Sequence variants of a minibinder against a bacterial COQ10 START domain protein

The target was a bacterial coenzyme Q-binding protein COQ10 START domain-containing protein, or possibly one domain of it: MSEWLEHSVQVEVEVPIELAWGLWSDLEQMPKWMKWIDSVKITEDNPEISLWKLSTGGLDFTWKSRITKIIPYQIIQWESVDGLPNQGAIRFYDRHDLSIVKMTVSYAIPGLIGKLMDNLFLGKVVESTIQADLERFKLYALNVQDMSLP

The starting design was a 91-residue minibinder: SLLAFLREELRELEESGDRSRAAVSTAKILRVLIRLAENAEEDGGSEAAQEVTMELIDSAMYYLLMLGGYPDDITVDLDAGRRAYRRRRQQ

Folding the sequences together gives this model.
Amino acid sequence: MSEWLEHSVQVEVEVPIELAWGLWSDLEQMPKWMKWIDSVKITEDNPEISLWKLSTGGLDFTWKSRITKIIPYQIIQWESVDGLPNQGAIRFYDRHDLSIVKMTVSYAIPGLIGKLMDNLFLGKVVESTIQADLERFKLYALNVQDMSLP
Amino acid sequence: SLLAFLREELRELEESGDRSRAAVSTAKILRVLIRLAENAEEDGGSEAAQEVTMELIDSAMYYLLMLGGYPDDITVDLDAGRRAYRRRRQQ
Repeated sequence: MSEWLEHSVQVEVEVPIELAWGLWSDLEQMPKWMKWIDSVKITEDNPEISLWKLSTGGLDFTWKSRITKIIPYQIIQWESVDGLPNQGAIRFYDRHDLSIVKMTVSYAIPGLIGKLMDNLFLGKVVESTIQADLERFKLYALNVQDMSLP
Repeated sequence: SLLAFLREELRELEESGDRSRAAVSTAKILRVLIRLAENAEEDGGSEAAQEVTMELIDSAMYYLLMLGGYPDDITVDLDAGRRAYRRRRQQ
């Protein structure tokens, strides 16, 4: 019996919602703030499918992700093509003086994965890694805003 | 030990008879982690080798679980990992 585990992490960024959306909706820019992501390529034949490459120097791998929903300035949602069943979303909230960017990821856990998560502290690692990537995004977005101010 | 723990988890999963997509994917993930842990033990089990291995496991687990799904191609190069780890420590 599988159970879905979910993690949500958010950041507040003092940039307009249009800027935050523009950065996240251009998937090929992800390596600029996602620490371990080497590249993202949109496939020519299926624009909802993107090819992702992770590189850490000692571990390299690629995978495919499918975009399942895009509503401008509100949400980008994706799911796994193969492998472990998972899905995720980036949600955007406009608070006038700032934008909130929230990443939610979830995946189906067979009972044995719960044991693995507990013994390797992977739940904490997952959330802290998302937090670090979102903080890098915040700094990147603020820098882009500063360079574009008249 | 990390290796003994990972081998036990894989054995339990295979003995469960669970053939779901989640179970098949988990078994593949465990085999990658076991390979990483085995290479750390072959390197004498030093604290530095274990730290490099844990960094690789953390990076892989986040992206395999959260963003990737089934990887099409996985390459493990522990010598490159050790060089990258040493460069990061020197900064």

The site was largely hydrophobic. Binder helix 3 lay against target residues including Trp36, Phe61, Trp63, Trp78 and Val126. Helix 2 met the target loop from Asp82 to Pro85, helix 1 reached target Lys115 and Leu116, and a short binder strand paired with the target backbone around Asp60. Every structure and binding outcome here was computed, and none came from experiment. Each mutant was built on, and compared with, the best design so far, called the template.

1. Y70M/D73L, in the binder loop after helix 3, left the modelled interface about as good as before. Met70 kept the tyrosine's contact with target Asp82 and added Gly83, while Leu73, like the aspartate, only grazed the target. The starting design remained the template.

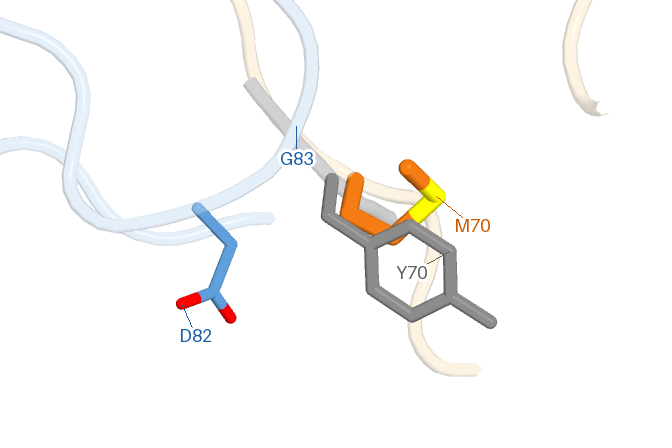
Y70M beside target Asp82 and Gly83, with the old side chain gray, the new one orange and target residues blue. In every panel, a dashed line is a polar contact in that particular model; the discussion ignores those that don't recur across predictions.

2. E55H, in helix 3, made no appreciable difference to predicted binding. Histidine rested against target Trp36, which glutamate had scarcely reached, but this extra ring contact brought no clear benefit and was not kept.

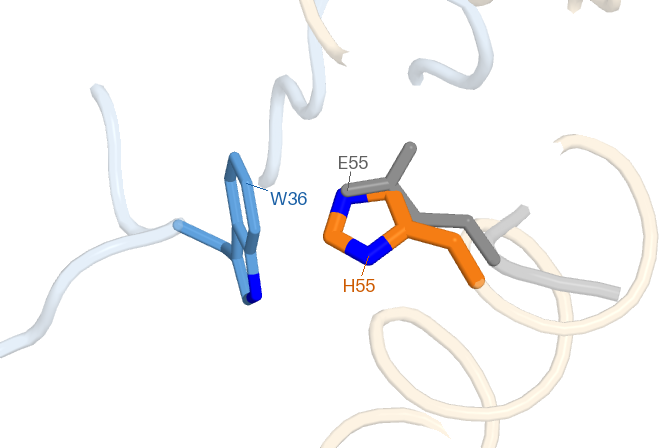
E55H with target Trp36.

3. With D72N, the modelled interface held level. Neither side chain made a lasting target contact from this binder loop, which probably explained why removing the charge mattered so little.

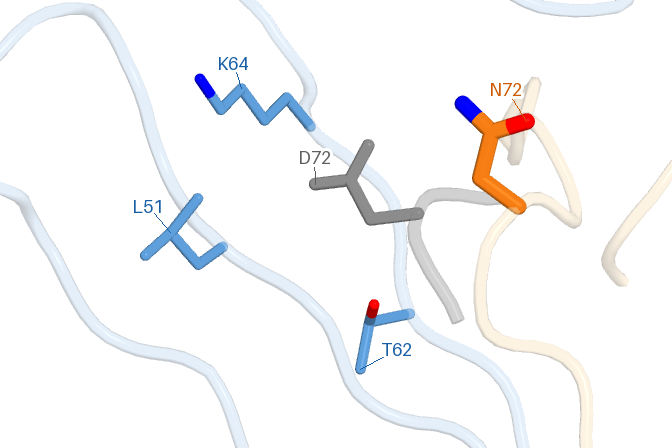
D72N with target Leu51, Thr62 and Lys64.

4. T26S, in helix 2, was predicted to be neutral for binding. Serine retained the contact with target Ile113 and added Pro110, while binder Leu65 gained packing but lost its backbone hydrogen bond to target Asn86. These shifts may have offset one another.

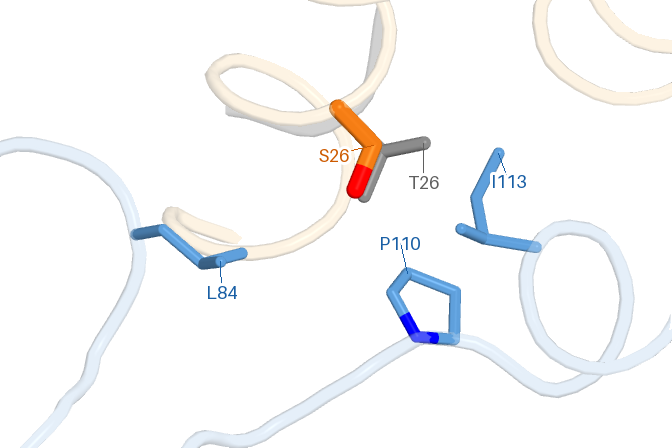
T26S among target Leu84, Pro110 and Ile113.

5. L13A, in helix 1, was predicted to impair binding. Leucine had only brushed target Leu112, yet the mutant could not be placed reliably on the target. So slight a contact did not explain the loss; the leucine may have helped hold the binder's own helices together.

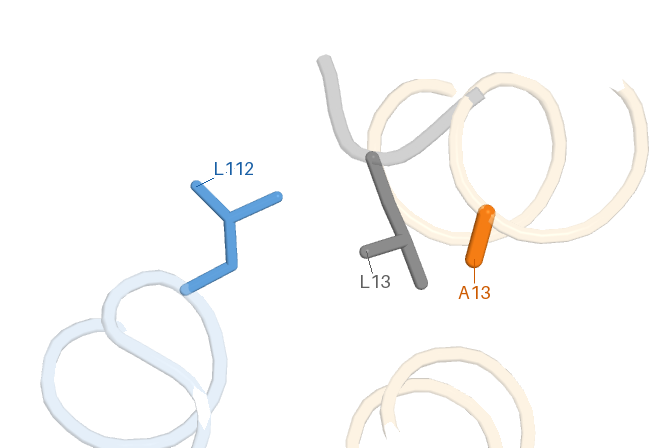
L13A overlaid on the template's pose, with target Leu112.

6. L2M, at the start of helix 1, left predicted binding essentially unchanged. Leucine had made marginal contact with target Leu120, and methionine found no consistent partner. The template was still the starting design.

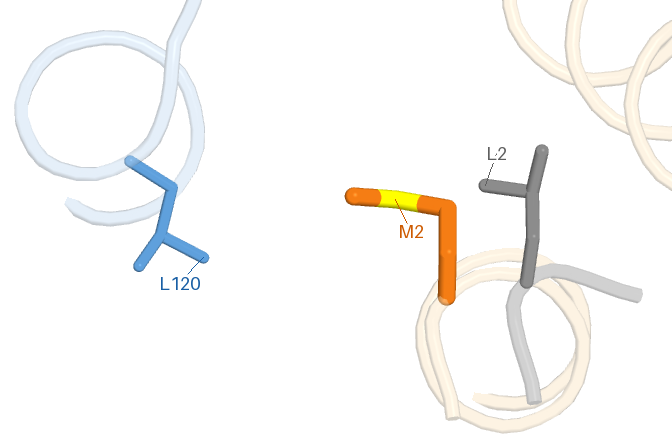
L2M with target Leu120.

7. S59A, in helix 3, improved the modelled interface. Serine had both packed against and hydrogen-bonded to target Trp36, whereas alanine kept only the packing. A small nonpolar group apparently suited this aromatic surface better than a hydroxyl, which is costly to remove from water. This mutant became the template.

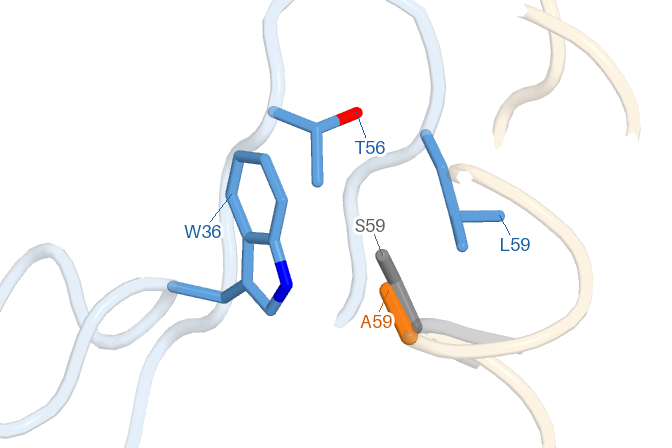
S59A with target Trp36, Thr56 and Leu59.

8. Y63G, one turn further along, was predicted to improve binding greatly, and was carried forward. Tyrosine had contacted target Trp36, Ile37, Leu54, Phe61 and Trp63 and hydrogen-bonded to Asp133, while glycine hardly touched anything. Elsewhere, binder Phe5 and Leu30 now met target Met117, and binder Leu2 reached target Phe121. One reading was that the bulky ring, for all its contacts, had kept the rest of the binder from settling into the site.

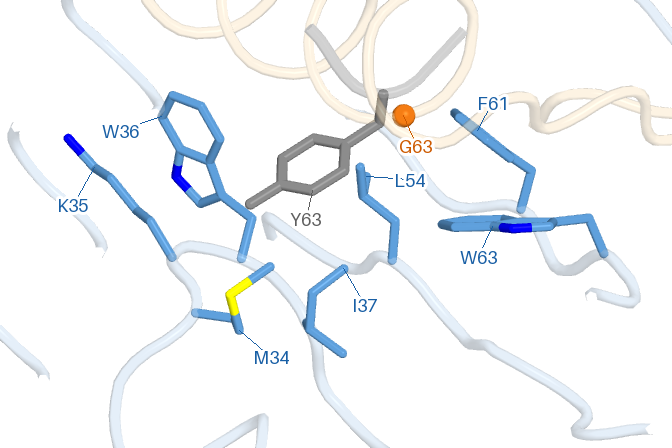
Y63G among target residues including Trp36, Ile37, Leu54, Phe61 and Trp63.

9. With L64V/R88L, the modelled interface deteriorated sharply, and the template stood. In helix 3, Val64 still touched target Phe61 and added Leu84. In helix 4, Leu88 lost the arginine's hydrogen bond to the backbone of target Thr56. That loss, valine's poorer fit in a helix, or both could have been responsible.

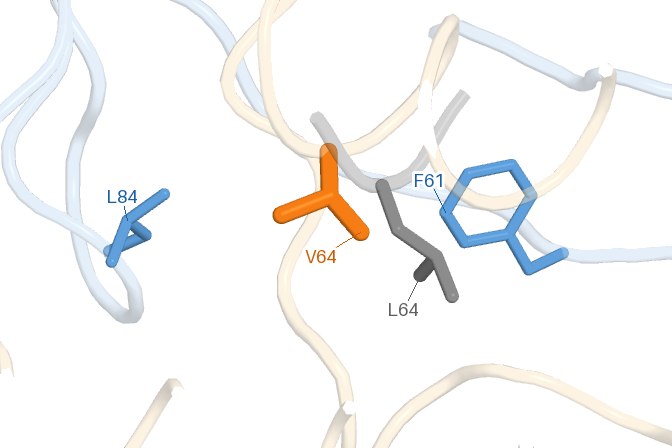
L64V with target Phe61 and Leu84.

10. Y70N/D73G was predicted to improve binding, and both mutations entered the template. Asn70 stayed against target Asp82, and Gly73 lay just within reach of target Asp60. Nearby, binder Leu67 gained a backbone hydrogen bond to target Trp63, and binder Ile74 reached target Leu59. A less bulky, more flexible loop may have let its neighbours seat better, though neither mutation was tested alone.

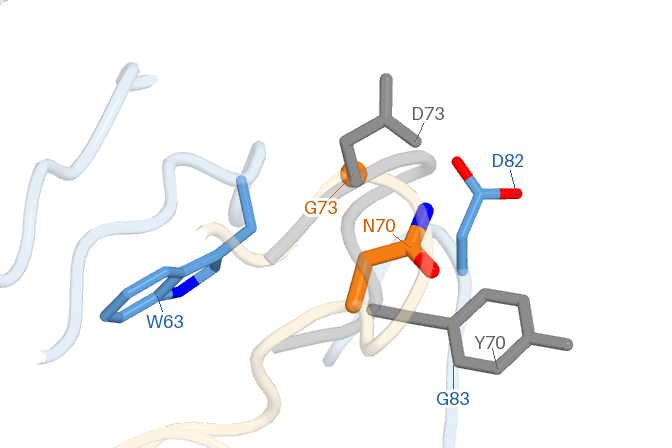
Y70N/D73G with target Trp63, Asp82 and Gly83.

11. I29L, in helix 2, made the modelled interface deteriorate and was dropped. Isoleucine had leaned on target Leu84, but leucine held no stable contact. Since the two are equal in size, the position of the branch seemed to matter.

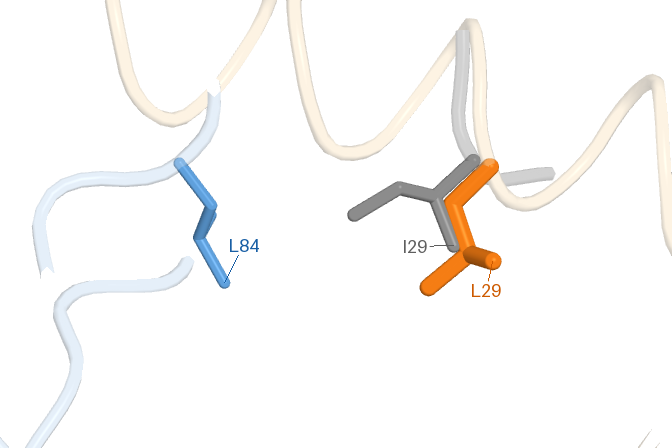
I29L with target Leu84.

12. F5E, in helix 1, had little effect on predicted binding and was not adopted. Phenylalanine had lain against target Leu116, which glutamate only skimmed, so that hydrophobic contact appeared dispensable.

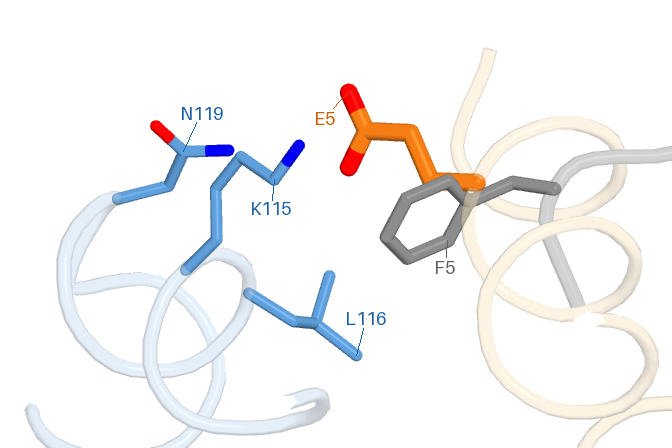
F5E with target Lys115, Leu116 and Asn119.

13. After E12D, also in helix 1, the modelled interface was no better and no worse. The shorter acid lost the salt bridge to target Lys115, suggesting that the pair contributed little, as is common when water competes for the charges.

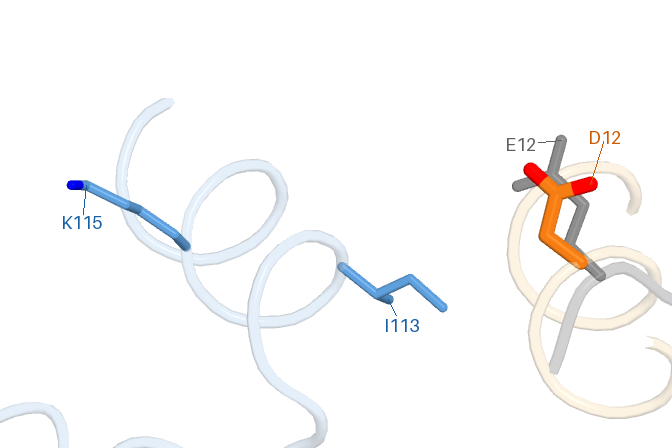
E12D with target Ile113 and Lys115.

14. L67F, at the end of helix 3, improved the modelled interface and gave a new template. Leucine had touched target Met34, Ile37, Trp52 and Trp63. Phenylalanine sat among target Trp52, Trp63 and Trp78, and its fit to this aromatic cluster probably outweighed the lost backbone hydrogen bond to Trp63.

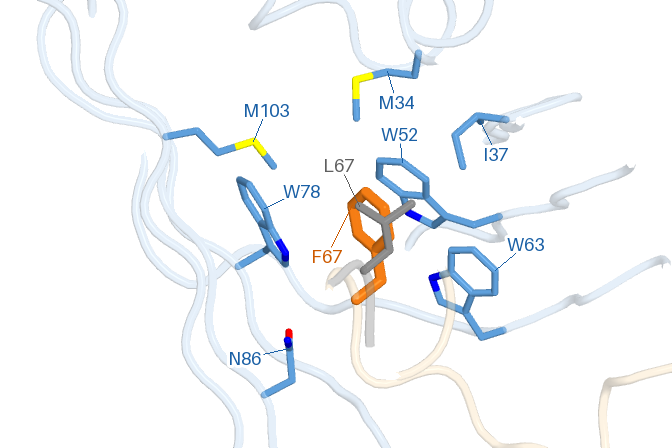
L67F among target residues including Met34, Ile37, Trp52, Trp63 and Trp78.

15. F5E/G81I was predicted to improve binding, and both mutations were kept. Binder position 5 made only glancing contact before and after. In helix 4, Ile81 packed against target Gly58, which glycine had hardly reached, and binder Leu2 and Leu6 gained contact with target Leu116. The earlier neutral result for F5E pointed toward Ile81, but it came from a different template, so the credit remained uncertain.

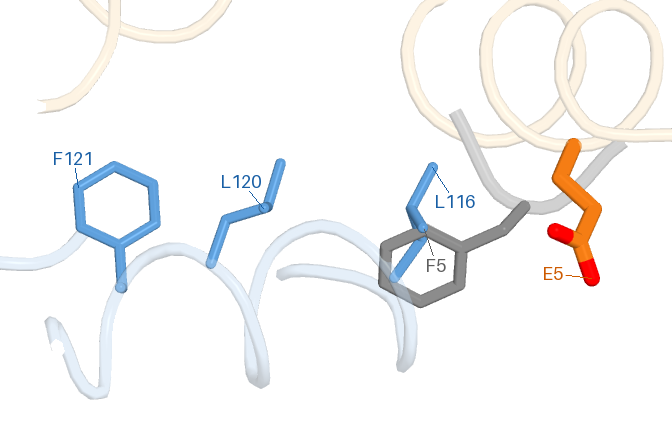
F5E with target Leu116, Leu120 and Phe121.

16. L13F/A59G was predicted to impair binding severely, and was discarded. Phe13 made fuller contact than leucine, reaching target Pro110 and Leu112, but binder Glu9 lost its hydrogen bond to the backbone of target Lys115. Gly59 gave up most of alanine's packing against target Trp36. The larger ring may have displaced helix 1, or another glycine may have destabilized helix 3; the two effects could not be separated.

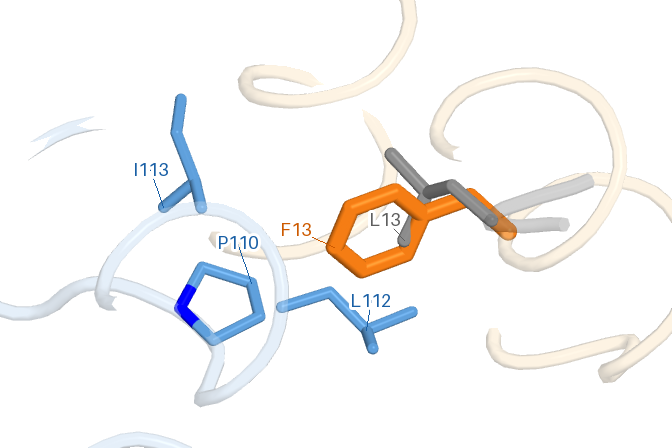
L13F with target Pro110, Leu112 and Ile113.

17. L64F/N70D left the modelled interface on a par with the template, which was retained. Phe64 kept target Leu84 and added Phe121, while Asp70 brought a negative charge close to target Asp82. Extra packing and repulsion might have cancelled, or each might have mattered little.

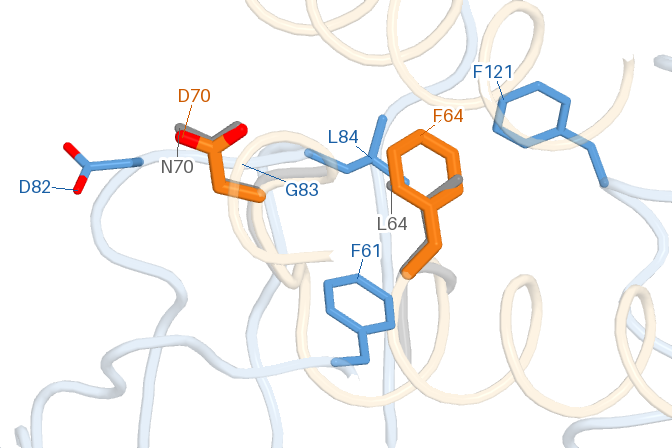
L64F/N70D with target Phe61, Asp82, Gly83, Leu84 and Phe121.

18. With L64V/I74V, the modelled interface deteriorated. In the binder strand, Val74 kept isoleucine's contacts with target Leu59 and Phe61, and Val64 touched target Phe61 as well as Leu84. However, binder Gly68 lost its backbone hydrogen bond to target Leu84, and binder Glu9 and Met61 left target Met117. Both mutants containing Val64 had fared poorly, which cast suspicion on it without isolating it.

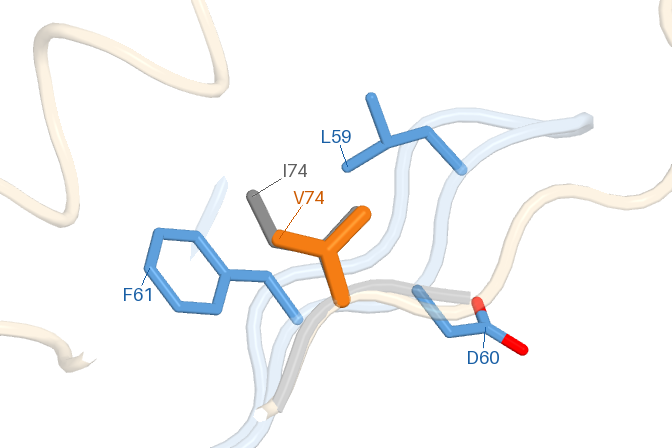
I74V with target Leu59, Asp60 and Phe61.

The best design overall was mutant 15, which carried F5E/S59A/Y63G/L67F/Y70N/D73G/G81I. Its interface was modelled with confidence, and it was predicted to bind far better than the start. Its sequence was: SLLAELREELRELEESGDRSRAAVSTAKILRVLIRLAENAEEDGGSEAAQEVTMELIDAAMYGLLMFGGNPDGITVDLDAIRRAYRRRRQQ

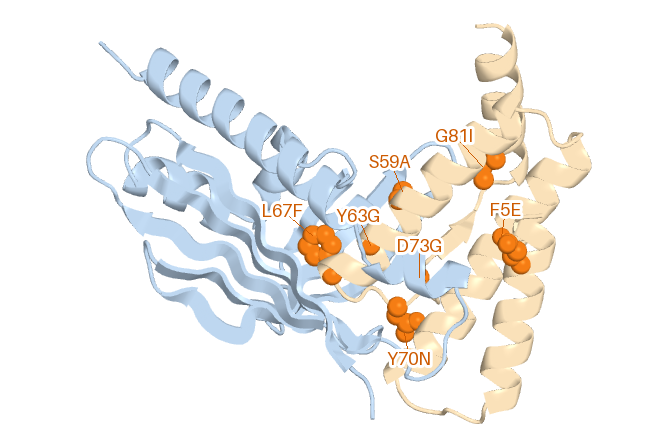
The final complex, with the target pale blue, the binder pale orange and side chains that differ from the start as orange spheres.

For this target, the predictions favored a largely hydrophobic helix 3 with its bulk carefully placed. They preferred small residues in the middle, with alanine at binder position 59 against target Trp36 and glycine rather than tyrosine at 63, and an aromatic ring at 67 among the target's tryptophans. Binder Tyr62, Leu64, Leu65 and Met66 supplied much of the remaining packing, along with hydrogen bonds to target Asn86 and Asp133.

Around that core, binder Arg21 and Ser25 hydrogen-bonded to the target loop around Gly83, and binder Gly73, Thr75 and Asp77 paired with the target backbone. The predictions favored Asn70 with Gly73, and Glu5 with Ile81, each as a pair, while the salt bridge from binder Glu12 appeared optional. They argued against alanine at binder position 13 and leucine at 29. Less certainly, because these mutations came in pairs, they also argued against valine at 64 or 74, phenylalanine at 13, glycine at 59 and leucine in place of Arg88.